Designing a minibinder against CheW, one side chain at a time

A valine on a strand of the chemotaxis protein CheW, from Sphingomonadaceae, offers a binder both a nonpolar side chain to lean on and a backbone open to hydrogen bonding. Here we compare variants of a 67-residue helical minibinder that covers this valine and its surroundings. All structures and effects on binding are a computational model's best guesses, and none has been measured.

The target sequence, which may be a single domain of the protein: MTHLYLIAQVAGRAVAIDSDQVESVVDIGEVTQVPLASRHIRGLAALRSRVVTVVDTHTALGLDSASQAKRAVITLVEGHHYALLVDALDDVAPFELLPLAGGVALDAAWRRAGRGIVERDGEPILAIDLASLVPGYSGALN

The starting binder: GIAELLRKLAKIFERYAKRFEKGSSKELVEELEREVEDEILRHPDKDEREEVMSMVRFIFKEGRENN

Predicted starting complex, target first:
């Protein structure tokens, strides 16, 4: 079964995002930092007539927050809009989602985010679940 | 609009970020939360107040639970 995936770059690594999770792609402008927010949260930004929570995707995946990325994928998780920062966007294309095979060595953050593999020209690309990158989300939030 | 409200909140956040550099406390965090919510409540547009208030309260709760 094939489905459309958005291919993005995060810290020099390609990741695949199910287009069903992609509400839009935007460039994030001014970000208002919130003191003592979770370290995965860069801050808040206005997007037209709504507020979005800007997620530092590098930090959420256990990487250093050195990105100056402004490109973001907008997703909706339990009624809140999140902007997940990516370094670049490559393409939107159909892929078949394959199981995340045993033998793929991922640290905990990437393993939690991973949903499977898509293959592009024989190259395995990790398909990730954007909802898993929202820090502190547990389904018990008000 | 929402951008204007967020810029007002940014000034509050900047003041408190400087105070937190000297050490945080439960009392200081609660003071920040009150000042931020008071600023949001002064905003004239009801839908924008509700939108920003909901997100700010979510962020504050996440910060408390991660400490």

Along the binder's helix 1, I2 and L6 rest on target strands around A46 and that valine, V51. Binder R7 pairs with target E30, while A10, F13 and F20 follow the target loop from T32 to L36. On helix 3, binder E51 hydrogen-bonds to the backbone of target V51, and M55 and I59 meet target L44. Each mutant is made from, and compared with, the best design so far, called the incumbent.

Mutant 1. F to V at position 58 is predicted to be advantageous. The phenylalanine on helix 3 only grazes target Y82, whereas valine settles against target H80. Binder V52 also reaches target V51, although R7 loses its salt bridge to target E30. The smaller side chain may let helix 3 sit more snugly on the strands, and this mutant becomes the incumbent.

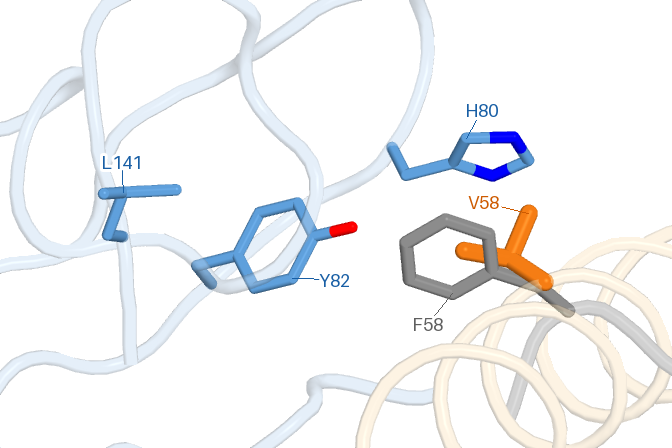
F to V at position 58, with the old side chain in gray, the new one in orange, and target H80, Y82 and L141 in blue. Here and below, any dashes link polar atoms that lie close in one sampled model; the discussion ignores those that don't recur across predictions.

Mutant 2. L to I at position 6 is predicted to be tolerated, with no clear gain. Leucine on helix 1 nestles among target L44, A45, A46 and V51, while isoleucine merely brushes this area. New contacts from binder L32 to target P35 and binder I59 to target I41 may compensate. The incumbent keeps its leucine.

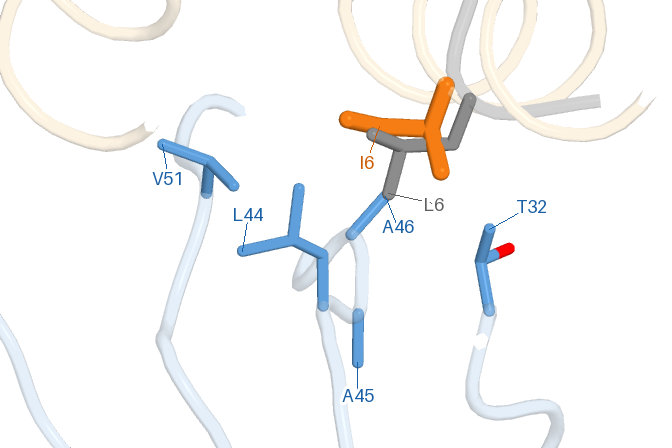
L to I at position 6, beside target T32, L44, A45, A46 and V51.

Mutant 3. S to T at position 54 leaves the modelled interface about as good as before. With its extra methyl group, this helix 3 residue goes from skimming target H80 to resting on it. The added contact brings no evident benefit, so serine stays.

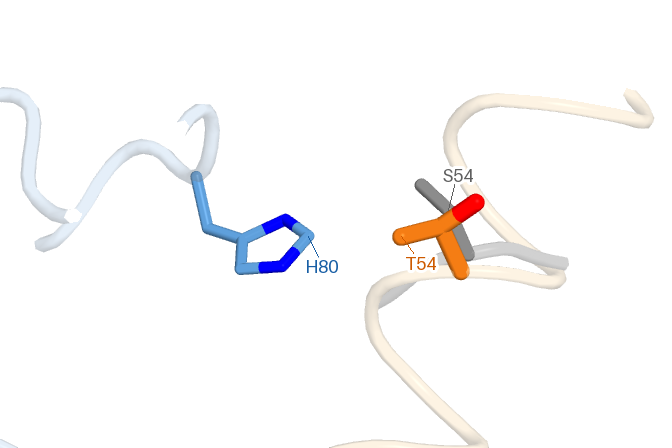
S to T at position 54, next to target H80.

Mutant 4. With I to L at position 59, the modelled interface improves. Isoleucine on helix 3 touches target V34 and L44; leucine retains L44, and the salt bridge from binder R7 to target E30 returns. Moving the branch farther from the backbone may suit the helix and this nonpolar patch, though the contacts alone do not settle it. L59 is carried forward.

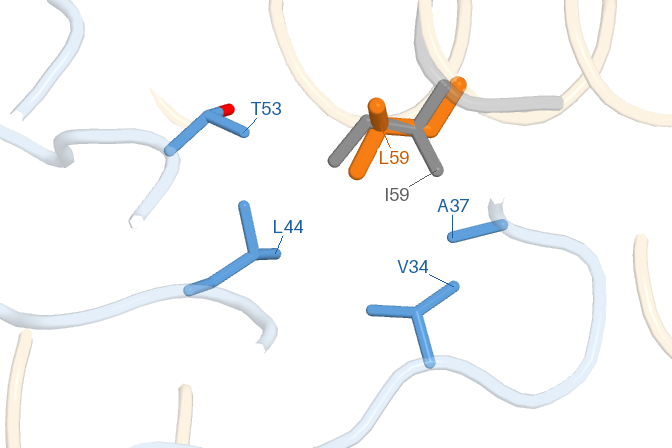
I to L at position 59, among target V34, A37, L44 and T53.

Mutant 5. F to G at position 13 is predicted to be severely damaging. The ring on helix 1 lies across target T32, V34 and P35, but glycine scarcely reaches P35. Binder F20 also loses target P35 and binder M55 loses target V51, despite some new packing elsewhere. Glycine probably leaves the loop uncovered and may loosen the helix, so F13 remains.

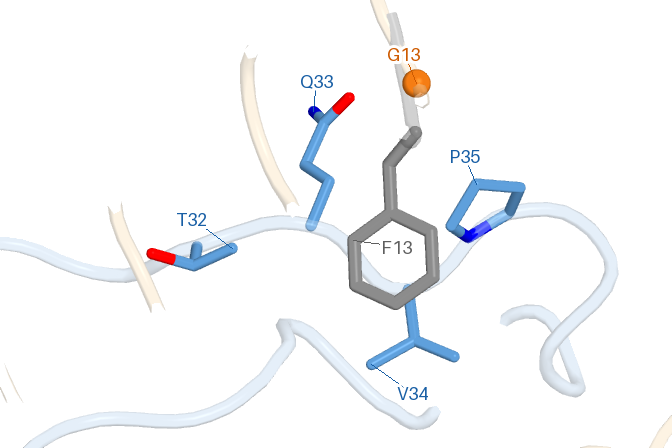
F to G at position 13, with target T32, Q33, V34 and P35.

Mutant 6. L to K at position 59 is computed to be strongly unfavorable. Lysine trades leucine's contact with target L44 for packing against T53 and a hydrogen bond to Y82. Other contacts shift too: binder L6 leaves target V51, and binder E62 loses its hydrogen bond to target S38. The new bond probably cannot repay the cost of putting a charge in a nonpolar patch. Leucine is retained.

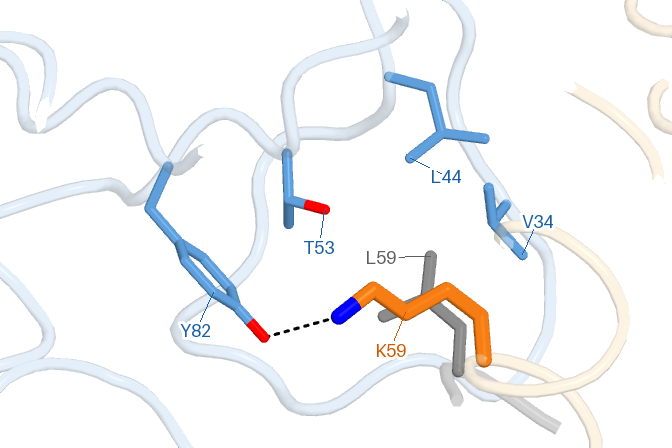
L to K at position 59, near target V34, L44, T53 and Y82.

Mutant 7. With E to W at position 51, the modelled interface deteriorates sharply. Glutamate on helix 3 lies against target R50 and V51 and hydrogen-bonds to the V51 backbone. Tryptophan keeps only the R50 contact, and binder I2 and M55 lose target S49 and V51, respectively. The missing backbone bond and added bulk likely outweigh a new hydrogen bond from binder S54 to target H80. The incumbent stands.

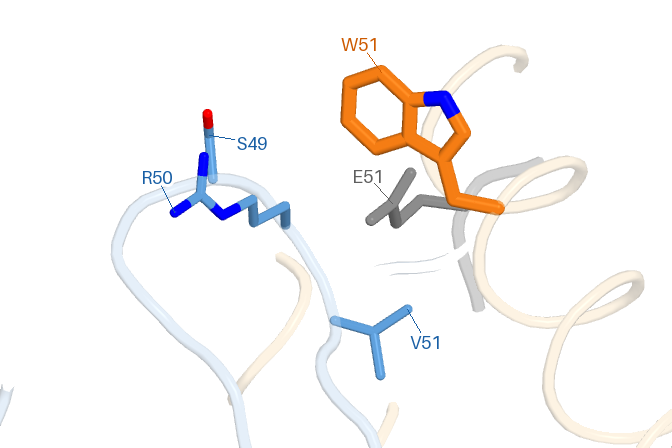
E to W at position 51, facing target S49, R50 and V51.

Mutant 8. E to D at position 51 is computed to be favorable. Aspartate gives up the contact with target R50 but preserves both the packing against target V51 and the hydrogen bond to its backbone. Being shorter by one methylene, it may make that bond with less flexibility to sacrifice. D51 joins the incumbent.

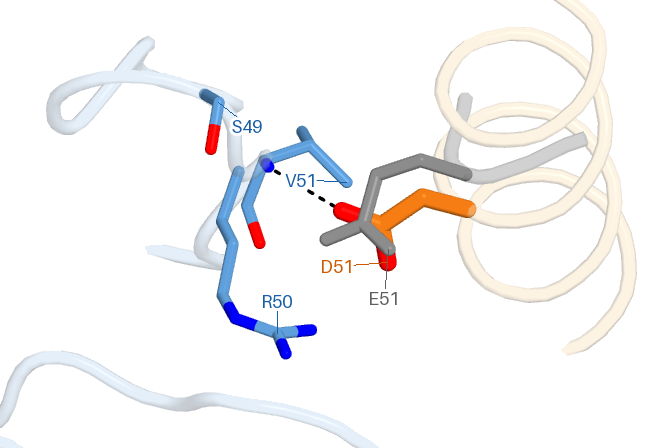
E to D at position 51, with target S49, R50 and V51.

Mutant 9. N to Y at position 67 is predicted to be damaging. Asparagine, in the loop that ends the binder, hydrogen-bonds to the backbone of target L36, while tyrosine makes only glancing contact with that residue. A small amide seems to suit this spot better than a large ring, and N67 stays.

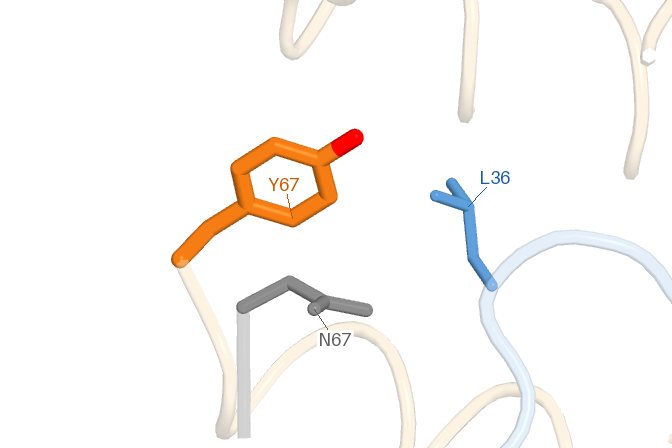
N to Y at position 67, beside target L36.

Mutant 10. I to L at position 2 is computed to be highly unfavorable. At the start of helix 1, both side chains meet target A46, S49, R50 and V51, so the contacts do not explain the drop. Isoleucine's particular shape may matter here, and the incumbent keeps it.

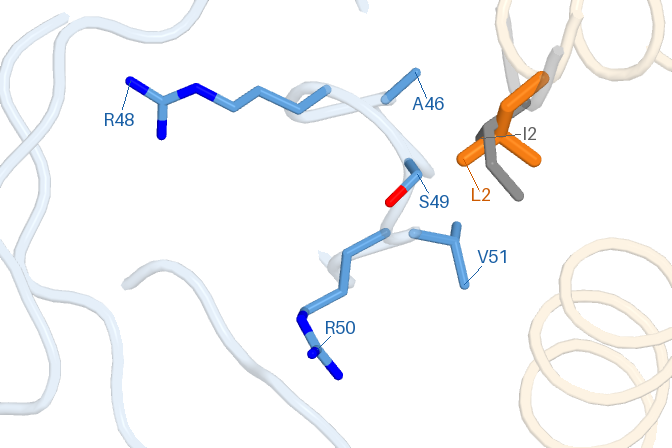
I to L at position 2, among target A46, R48, S49, R50 and V51.

Mutant 11. F to Y at position 13 makes the modelled interface deteriorate greatly. Tyrosine covers target T32, V34 and P35 as phenylalanine does, and contacts even appear elsewhere, including binder V29 with target L36. Nothing in that pattern accounts for the result, though the added hydroxyl might be costly to bury. The mutation is dropped.

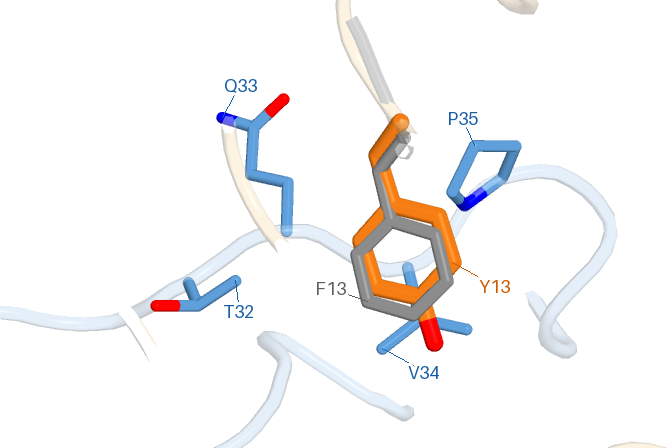
F to Y at position 13, alongside target T32, Q33, V34 and P35.

Mutant 12. L to S at position 59 is predicted to be very damaging. Leucine rests on target L44, but with serine the binder cannot be placed reliably, leaving no new contacts to interpret. A small polar side chain presumably fails to fill the nonpolar patch. L59 stays.

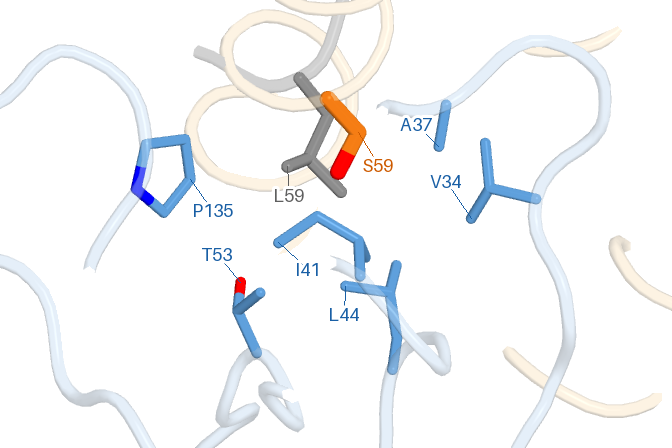
L to S at position 59, with target V34, A37, I41, L44, T53 and P135.

Mutant 13. R to N at position 7 is predicted to be tolerated. The salt bridge from helix 1 to target E30 fades to a faint touch, while binder D51 picks up target R50. This suggests that the charge pair is dispensable, as salt bridges exposed to water often are. With no clear gain, R7 remains.

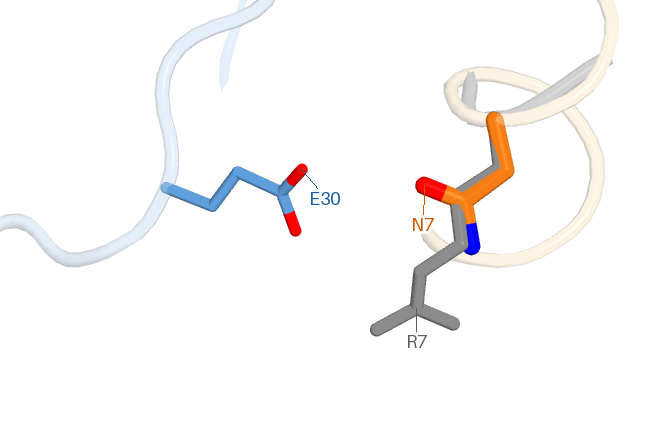
R to N at position 7, opposite target E30.

Mutant 14. L to M at position 32 is predicted to be advantageous. Leucine on helix 2 has no consistent contact with the target, whereas methionine reaches target P35. The backbone of binder L6 also gains a hydrogen bond to target T32. The longer, flexible side chain probably bridges a gap to the proline ring, and M32 is carried forward.

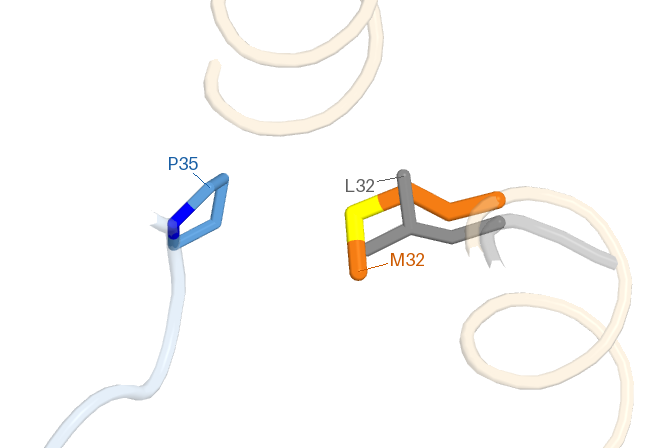
L to M at position 32, near target P35.

Mutant 15. A to S at position 10 is computed to be roughly neutral. Either residue sits on helix 1 against target T32, so there appears to be room for a hydroxyl but little reward for it. The incumbent retains alanine.

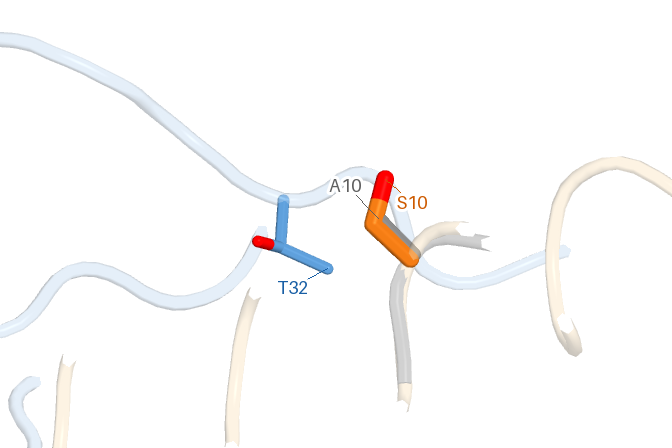
A to S at position 10, next to target T32.

Mutant 16. D to F at position 51 is computed to be unfavorable. Phenylalanine cannot reproduce aspartate's hydrogen bond to the target V51 backbone, and it only skims target S49 and V51. Binder M55 also shifts from target V51 to target V52. As with tryptophan, a ring seems a poor substitute for the carboxylate, so D51 stays.

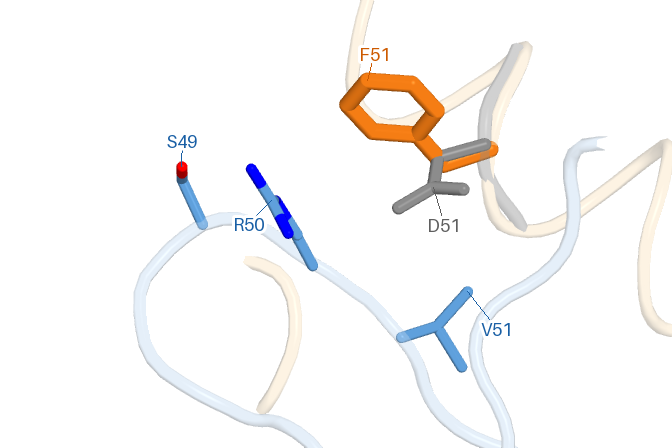
D to F at position 51, beside target S49, R50 and V51.

The best design overall is mutant 14, which carries F to V at position 58, I to L at position 59, E to D at position 51 and L to M at position 32. It is computed to be far more favorable than the start, and its interface is predicted with confidence.

Its sequence: GIAELLRKLAKIFERYAKRFEKGSSKELVEEMEREVEDEILRHPDKDEREDVMSMVRVLFKEGRENN

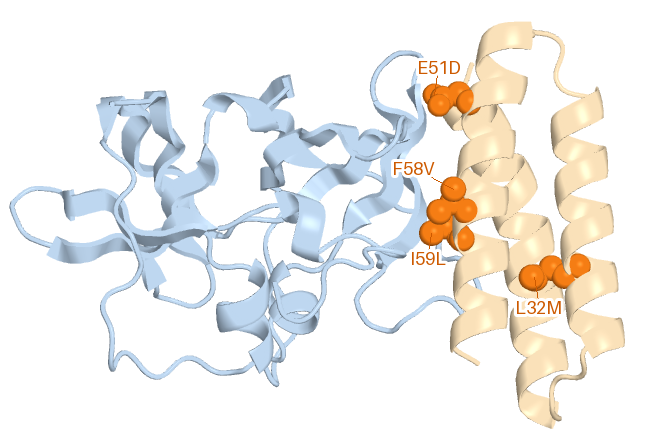
The final complex, with the target in pale blue, the binder in pale orange and the side chains that differ from the start as orange spheres.

So what does CheW want from a binder? The predictions favor closely fitted nonpolar side chains: isoleucine at binder position 2 against target A46 and S49 to V51, phenylalanine at 13 over target T32, V34 and P35, and leucine at 59 against target L44 and T53. Valine at 58 beside target H80 and methionine at 32 reaching target P35 extend that surface. They also favor short polar side chains that bond to the target's backbone, with aspartate at 51 for target V51 and asparagine at 67 for target L36.

Binder positions 6, 7, 10 and 54 look more forgiving, at least toward the mutations tried. The predictions argue against aromatic rings at 51 or 67, lysine or serine at 59, and glycine at 13. Even tyrosine at 13 and leucine at 2 are best avoided: they touch the same target residues as the side chains they replace, yet are predicted to fare far worse.